Redesigning a nanobody against a DUF982 domain, one variant at a time

The target is a DUF982 domain-containing protein from the Rhizobium/Agrobacterium group, and the sequence used here may be only one domain of it: MTDEKPWKRPLTIAIGSVKYVVKSARDAAWLLADKWPVLTGDAFVRALKACAAVMEGKRGGGHARQALIAAARDANLQIEG

The binder is a nanobody, a single antibody domain that reaches its target mostly through three loops, CDR1 to CDR3, and it starts as: QVQLVESGGGLVQAGGSLRLSCAVSGRTDDILSLGWFRQAPGKEREFVATIIVIVNLPLYADSVKGRFTISRDTAKNMVFLQMNSLKIEDTALYYCAVRVPSSTTGYSNPANYNYWGQGTQVTVSS

Predicted starting complex, target first:
Amino acid sequence: MTDEKPWKRPLTIAIGSVKYVVKSARDAAWLLADKWPVLTGDAFVRALKACAAVMEGKRGGGHARQALIAAARDANLQIEG
Amino acid sequence: QVQLVESGGGLVQAGGSLRLSCAVSGRTDDILSLGWFRQAPGKEREFVATIIVIVNLPLYADSVKGRFTISRDTAKNMVFLQMNSLKIEDTALYYCAVRVPSSTTGYSNPANYNYWGQGTQVTVSS
């Protein structure tokens, strides 16, 4: 519903041959929903929940950023930023 | 084993609103997402909105974000699409669709949805 302000430090996550720049909880939610290499697992679900909470205004944008980093690490993806 | 029945379509002037409903019945305990897709004449079916069930997270196509709202009534097994500020280009046959467990991501990809309704027509005039 409400777009979150862009993160001050965007993340770049490599999935396959593509690097995705993630600037917000909205970007993170779409990356998880549409491009992520796994559909299950605690870290993946927690990242989706964090994105939902930020987009609903219940948490600050850093909450989703931290959860996305954890999900990327769990999925053994390269992260920059 | 999931049945979907859409309703609420019709003719509306640009700038107007419509609310689509989808009644979901059958085996509903394995649903991963419920969503709306649309197809205009001569075009491929395109993503409009979906809800990822486990986290109750709505996602929207860029073309409808801010104008359309997807919602659920879980007790009644209903999915809704509130469509505001309608444009002529929103004219299409709107389908409700359900995705059940699979090994792939792609919640916006119609190929990943297992059950479909018959569609309800939305026509937006100037």
């Amino acid at each position: 519903m409400t777009d979150e302000k862009p993160w001050k430090r965007p993340l770049t996550i490599a999935i396959g041959s593509v690097k995705y720049v993630v600037k917000s909880a909205r970007d993170a939610a779409w990356l998880l929903a549409d491009k992520w290499p796994v559909l299950t697992g605690d870290a993946f679900v927690r990242a989706l929940k964090a994105c939902a909470a930020v987009m609903e205004g219940k948490r600050g944008g850093g909450h989703a950023r931290q959860a996305l980093i954890a999900a990327a690490r769990d999925a053994n993806l390269q992260i920059e930023g | 084993q999931v049945q979907l029945v859409e309703s609420g379509g019709g003719l509306v002037q640009a700038g107007g609103s419509l609310r689509l409903s989808c009644a979901v019945s059958g085996r509903t305990d394995d649903i991963l997402s419920l969503g709306w897709f649309r197809q205009a004449p001569g075009k491929e079916r395109e993503f409009v909105a979906t809800i990822i069930v486990i986290v109750n997270l709505p996602l929207y196509a860029d073309s409808v974000k801010g104008r359309f709202t997807i919602s659920r009534d879980t007790a009644k097994n209903m999915v809704f699409l509130q469509m505001n500020s309608l444009k002529i280009e929103d004219t299409a046959l709107y389908y409700c669709a359900v995705r059940v467990p699979s090994s792939t991501t792609g919640y916006s990809n119609p190929a990943n949805y297992n059950y479909w309704g018959q569609g309800t027509q939305v026509t937006v005039s100037s």

Both chains are numbered sequentially from their first residue, so the nanobody numbers don't follow an antibody scheme. Every structure and every outcome below is computed; nothing has been measured in a laboratory, and whether any of these designs really binds is unknown.

The starting nanobody sits on a largely greasy surface. On the target, W30, A33 and D34 lie on a helix, L39 lies in a loop, and V45, L48, K49 and A52 lie on helix beyond it. The binder's F47 and L59 rest on W30, while I52, I54, V55 and L57 from CDR2 cover L48, V45, K49 and A52. From CDR3, Y107 pairs backbone to backbone with A33, and S108 hydrogen-bonds to D34. At the edge, the binder's D62 forms a salt bridge with the target's R26. Each variant below is built on the best design so far and compared with it.

The first variant is T104I/S108K, both in CDR3. T104 only grazes the target's L39. S108 does more: it rests against W30, and both its backbone and its side chain hydrogen-bond to D34. Here T104I/S108K is predicted to lower binding, so the starting design stands. The model doesn't settle on a trustworthy placement for the new residues, so their contacts can't be read. Lysine's positive charge might be expected to suit D34, but it replaces a compact residue that is already well engaged there.

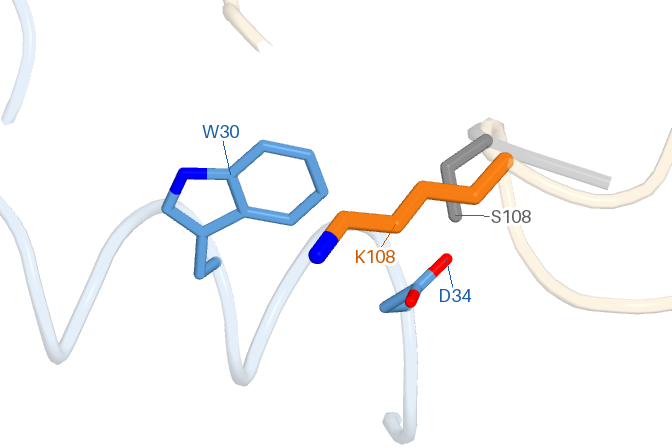
Close-up of S108K, with the variant laid onto the earlier design's pose: old side chain gray, new one orange, and target residues W30 and D34 blue. Dashes in these pictures mark polar contacts in a single prediction; the description keeps to bonds found in a majority of the models.

Next comes L57I/S108V. L57, in CDR2, packs against the target's A52, and S108 holds W30 and D34 as before. With L57I/S108V, the predicted affinity of the binder for the target falls, and neither change is kept. Again there is no reliable pose to inspect. One likely factor is that valine has no polar group to offer D34, though the pair doesn't show how much each change matters.

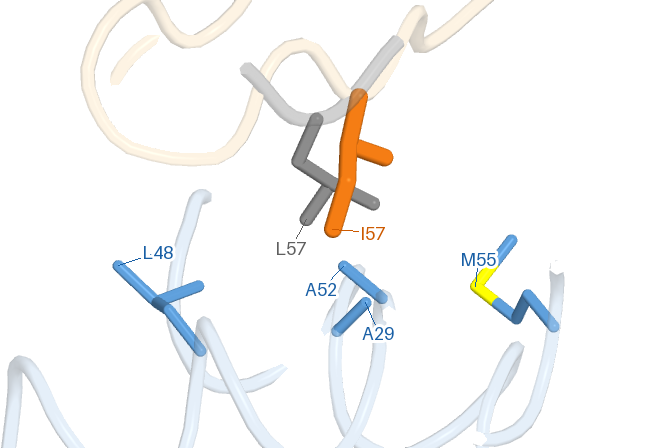
Close-up of L57I, with target residues A29, L48, A52 and M55.

The next variant is R99G/Y107I, in CDR3. R99 makes only a slight contact with L39. Y107 packs on A33 and L39, pairs with A33 through its backbone, and makes a backbone hydrogen bond to D34. For the binder carrying R99G/Y107I, the association with the target is predicted to be strongly favored over the best design so far. Both changes are carried forward. I107 keeps the backbone bonds and now packs on W30, A33 and D34, while G99 has no steady contact. A compact, greasy side chain probably suits the W30 and A33 surface, but the two changes aren't tested apart. Nearby, T105 gains hydrogen bonds with the target's L32 and W36.

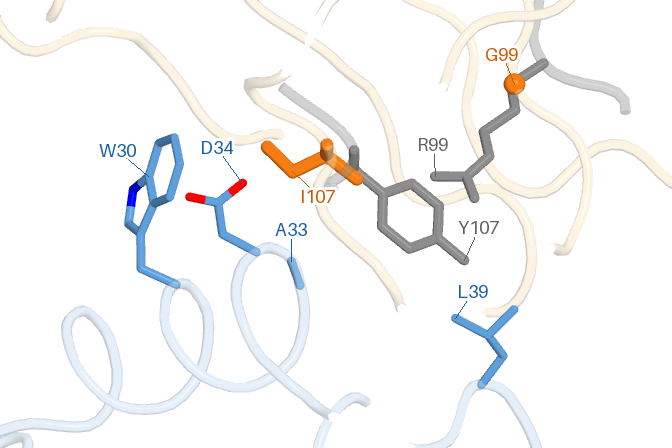
Close-up of Y107I and R99G, with target residues W30, A33, D34 and L39.

S102G follows, on the design that now carries G99 and I107. S102 sits in CDR3 and only brushes the target's L39. The predicted effect of S102G on the binder's hold on the target is a tighter one, and G102 joins the best design so far. G102 and its neighbor S103 both now pair backbone to backbone with L39. Glycine has no side chain, which probably gives the loop the freedom to come in close. This happens even though D62 loses its salt bridge with R26 and T105 loses its bond to the target's L32.

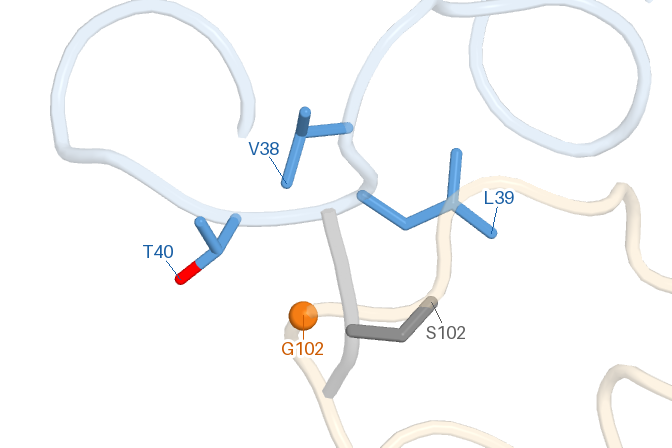
Close-up of S102G, with the old binder laid onto the new pose and target residues V38, L39 and T40.

The next change is L57F in CDR2, where L57 now packs on the target's M55. The target is expected to associate less readily with the L57F variant than with the best design so far, so leucine stays. Yet F57 touches more of the target, packing on M1, A29 and M55. The contacts alone don't explain the drop; the larger ring may simply be a poorer fit.

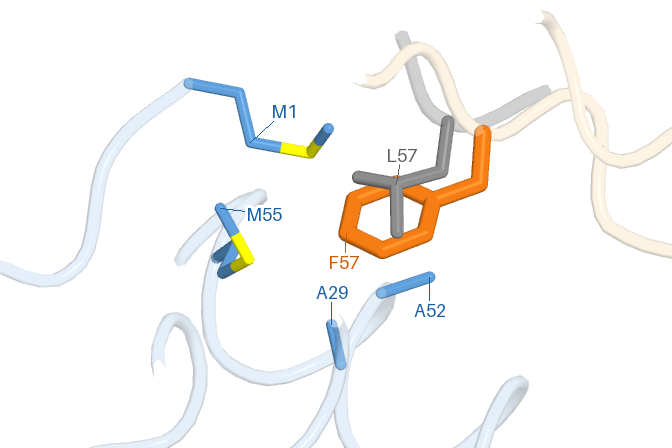
Close-up of L57F, with target residues M1, A29, A52 and M55.

L59R/S108K puts two positive charges into the interface. L59, in CDR2, packs on W30, and S108 hydrogen-bonds to D34 through both backbone and side chain. In the prediction, L59R/S108K seems to hurt binding badly, and it is set aside. R59 still lies on W30, but K108 hardly meets D34 and both of its hydrogen bonds are gone. F47 also lets go of W30, and I54 shifts from V45 to L48 and K49. Charge opposite D34 evidently doesn't make up for this in the model, though the damage can't be divided between the two changes.

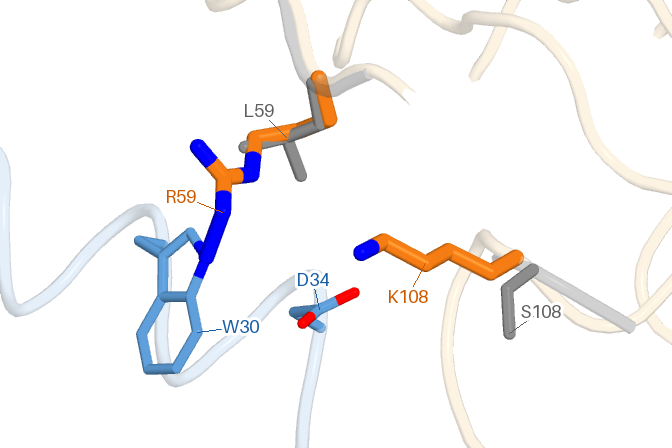
Close-up of L59R and S108K, with the old binder laid onto the new pose and target residues W30 and D34.

S108A tests the same CDR3 position alone. It trims away the hydroxyl group of S108, whose side chain and backbone each hydrogen-bond to D34. Here S108A is predicted to lower binding, and serine is retained. A108 keeps the backbone bond to D34 but has lost the side-chain one. The missing hydroxyl is the likely reason, since little else changes.

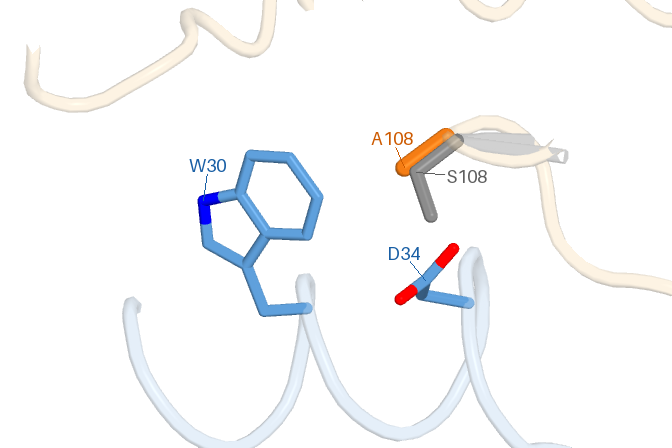
Close-up of S108A, with target residues W30 and D34.

The next variant, I52L/G102R, joins a CDR2 change to a CDR3 change. I52 touches A33 and L48 lightly, and G102 pairs through its backbone with L39. With I52L/G102R, the predicted affinity of the binder for the target falls, and neither change is adopted. L52 actually packs more fully on A33 and L48, and D62 regains its salt bridge with R26. But R102 merely skims L39, and both G102's and S103's backbone bonds to L39 vanish. A long, charged side chain is probably awkward beside L39, though the pairing leaves I52L unjudged.

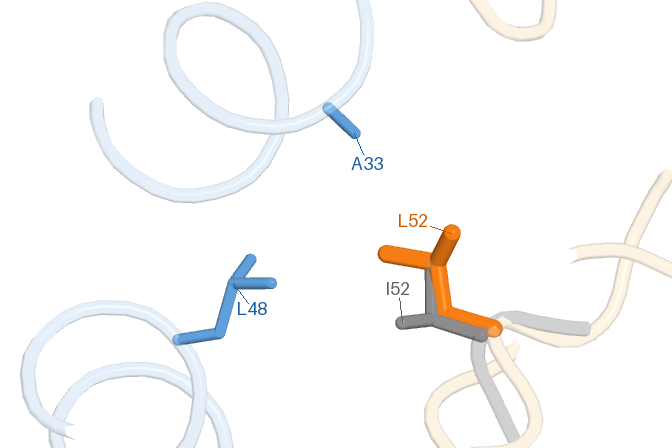
Close-up of I52L, with target residues A33 and L48.

S33D/P101F changes CDR1 and CDR3 together. S33 has no steady contact with the target, and P101 only grazes L39 and T40. For the binder carrying S33D/P101F, the association with the target is predicted to be favored over the best design so far, and both changes are carried forward. F101 now packs on V45, while D33 still has no steady contact. A large aromatic side chain meeting greasy V45 is a plausible source of the gain, but S33D can't be ruled out as a contributor.

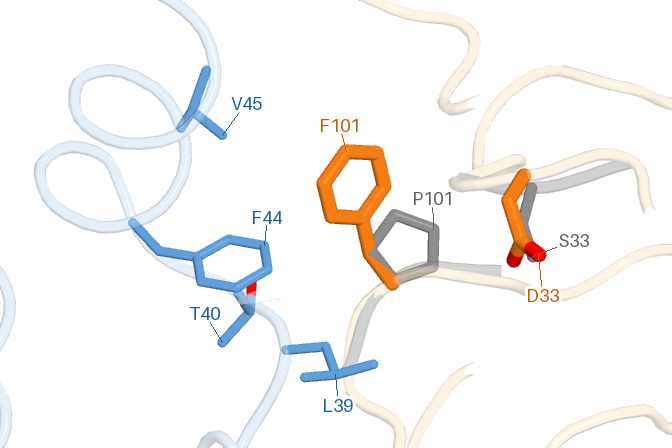
Close-up of P101F and S33D, with target residues L39, T40, F44 and V45.

L32R/L57V also spans two loops. The binder's L32, in CDR1, packs on the target's L39, and L57 packs on A52 and M55. The predicted effect of L32R/L57V on the binder's hold on the target is a much looser one, and both leucines stay. R32 barely reaches L39, V57 keeps A52 but loses M55, and G102 and S103 give up their backbone bonds to L39. A charged residue is a poor match for a greasy leucine, and valine is smaller than the leucine it replaces; the pair doesn't say which matters more.

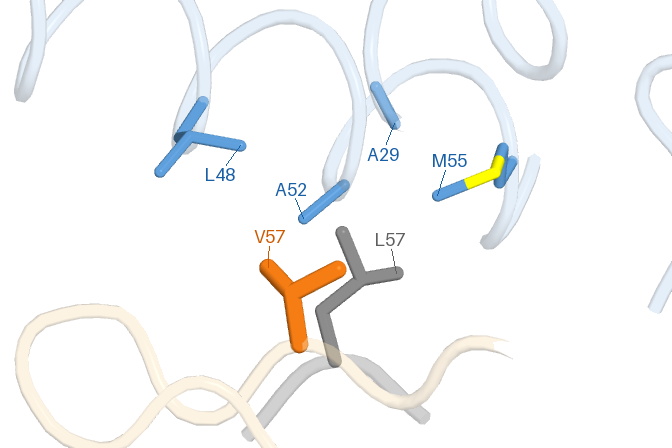
Close-up of L57V, with target residues A29, L48, A52 and M55.

F101S/G102S alters two neighbors in CDR3. F101 packs on V45, and G102 pairs with the backbone of L39. The target is expected to associate far less readily with the F101S/G102S variant than with the best design so far, which remains unchanged. No dependable pose emerges, so the new contacts are unknown. Serine is too small and polar to replace phenylalanine's greasy contact, and G102S also undoes an earlier change that was favored alone.

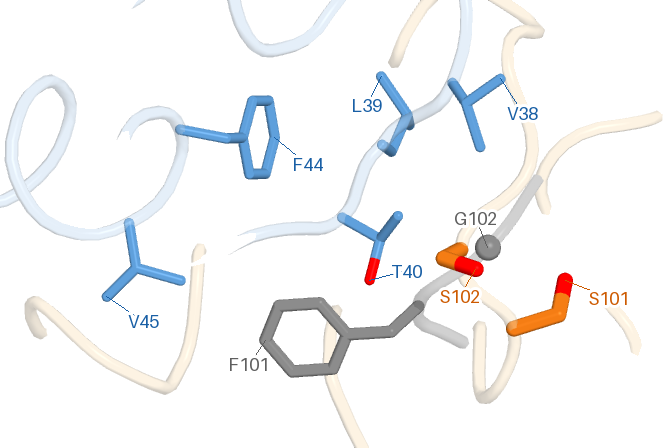
Close-up of F101S and G102S, with the variant laid onto the earlier design's pose and target residues V38, L39, T40, F44 and V45.

S108T returns to the residue facing D34, where S108 bonds through both backbone and side chain. In the prediction, S108T seems not to matter for binding, and serine is kept. T108 preserves both hydrogen bonds and adds packing on W30 and D34. Threonine carries the same hydroxyl as serine, which probably explains why the exchange is tolerated.

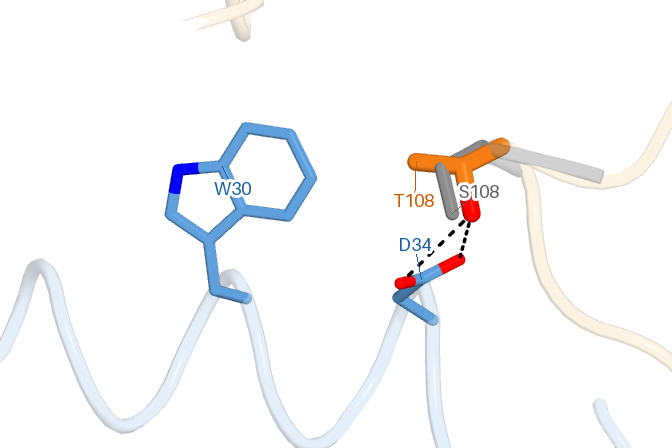
Close-up of S108T, with target residues W30 and D34.

L57F/I107F places two aromatic rings in the interface. L57 packs on A52 and M55; I107 packs on W30, A33 and D34 and keeps its backbone bonds to A33 and D34. Here L57F/I107F is predicted to lower binding sharply, and neither ring is kept. The model gives no firm placement for them. Extra bulk may be hard to fit, and L57F is already unfavorable alone, so the share due to I107F is unclear.

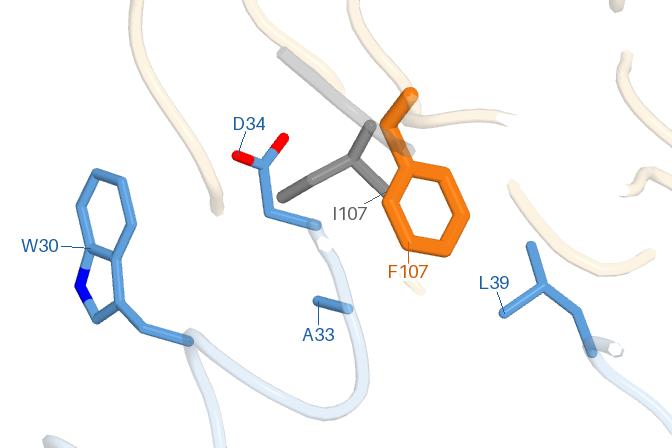
Close-up of I107F, with target residues W30, A33, D34 and L39.

S103V is a single change in CDR3, at a residue that pairs backbone to backbone with L39. With S103V, the predicted affinity of the binder for the target falls, and serine remains. V103 has no steady contact with the target. V55 picks up packing on L48, but that evidently doesn't compensate. Loss of the pairing with L39 is the likely cause.

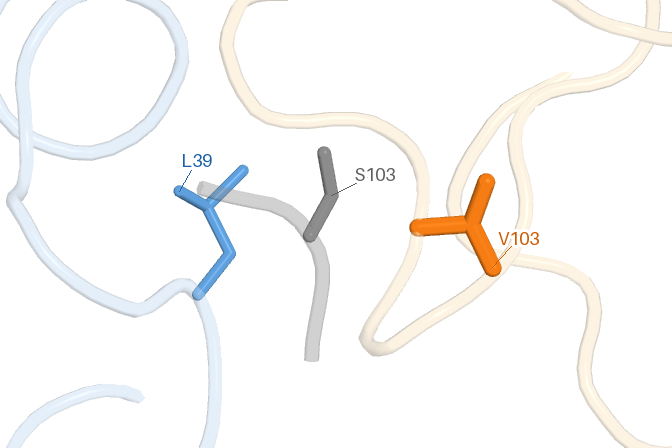
Close-up of S103V, with target residue L39.

L32M exchanges one greasy CDR1 side chain for another, at the residue that packs on the target's L39. For the binder carrying L32M, the association with the target is predicted to be on par with the best design so far, so leucine stays. M32 packs on L39 and also reaches F44. Both side chains are nonpolar and of similar size, which may be why the swap costs nothing, though the added contact brings no visible gain.

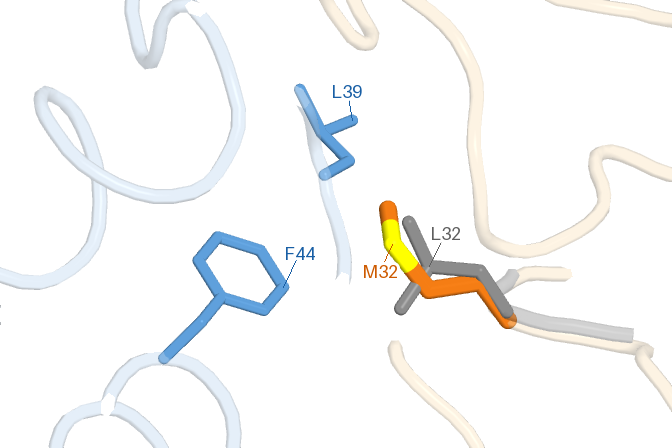
Close-up of L32M, with target residues L39 and F44.

F101M/S108N changes both ends of the CDR3 contact. F101 packs on V45, and S108 bonds to D34 through backbone and side chain. The predicted effect of F101M/S108N on the binder's hold on the target is a much looser one, and the design is left as it is. With no reliable pose, the contacts can't explain the drop. Methionine is greasy but not aromatic, and asparagine is polar but bulkier than serine; either could be at fault.

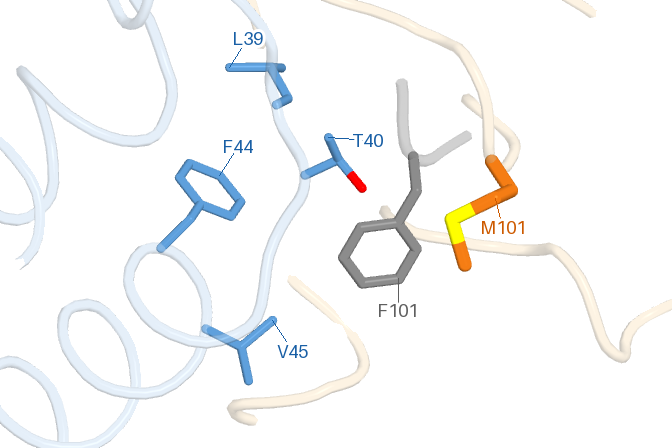
Close-up of F101M, with the variant laid onto the earlier design's pose and target residues L39, T40, F44 and V45.

G102A/G106D replaces two CDR3 glycines. G102 pairs with the backbone of L39, and G106 lightly touches A33, D34 and L39. The target is expected to associate far less readily with the G102A/G106D variant than with the best design so far, and both glycines stay. The model offers no trustworthy pose. A negative charge at 106, close to the target's own negative D34, is a likely problem, but the effect of G102A can't be separated from it.

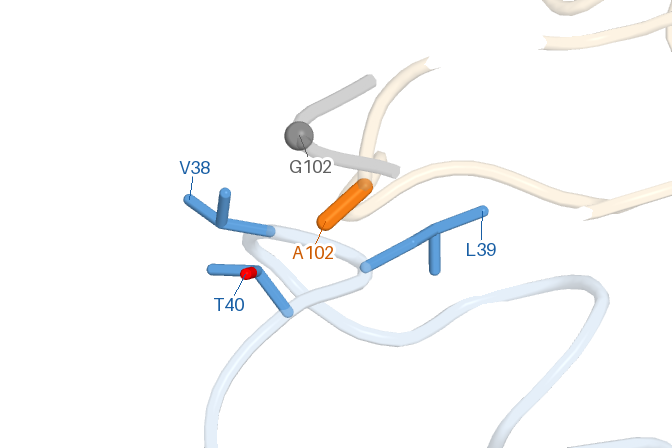
Close-up of G102A, with the variant laid onto the earlier design's pose and target residues V38, L39 and T40.

The best design overall therefore carries S33D, R99G, P101F, S102G and Y107I, and it is predicted to bind far better than the starting nanobody: QVQLVESGGGLVQAGGSLRLSCAVSGRTDDILDLGWFRQAPGKEREFVATIIVIVNLPLYADSVKGRFTISRDTAKNMVFLQMNSLKIEDTALYYCAVGVFGSTTGISNPANYNYWGQGTQVTVSS

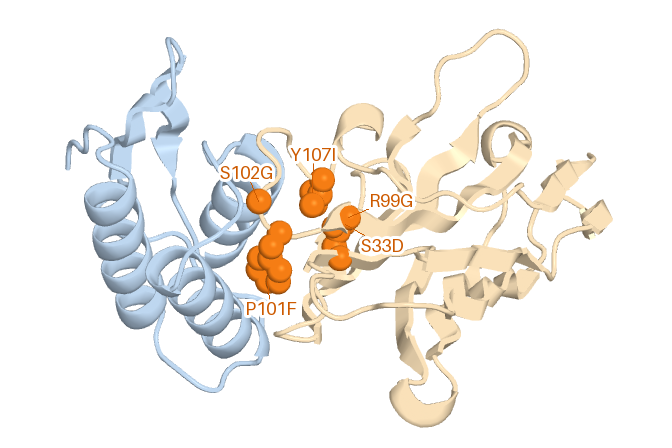
The whole final complex, with the target pale blue, the binder pale orange, and the side chains that differ from the start shown as orange spheres.

What does this target want from a binder? The predictions favor a greasy surface with a few well-placed hydrogen bonds. Facing W30 and A33, position 107 does well with isoleucine, though that change arrived together with R99G. Position 101 appears to favor phenylalanine against V45, with similar doubt because S33D came with it. Position 32 wants a nonpolar side chain against L39, and leucine and methionine serve equally well. At 57, leucine is the safest choice: phenylalanine is worse alone, while isoleucine and valine appear only in losing pairs.

The polar contacts are more exacting. Position 108 wants a small side chain with a hydroxyl to meet D34; serine and threonine are equivalent, and alanine is worse. Position 102 favors glycine over serine, and 103 favors serine over valine, in line with the backbone pairing both make with L39.

The things to avoid are charged side chains beside L39 or W30, a negative charge near D34, and lysine at 108, though every such case was tested within a pair. The salt bridge to R26 looks dispensable, since the final design does without it. Above all, more contacts don't guarantee a better prediction, as L57F shows.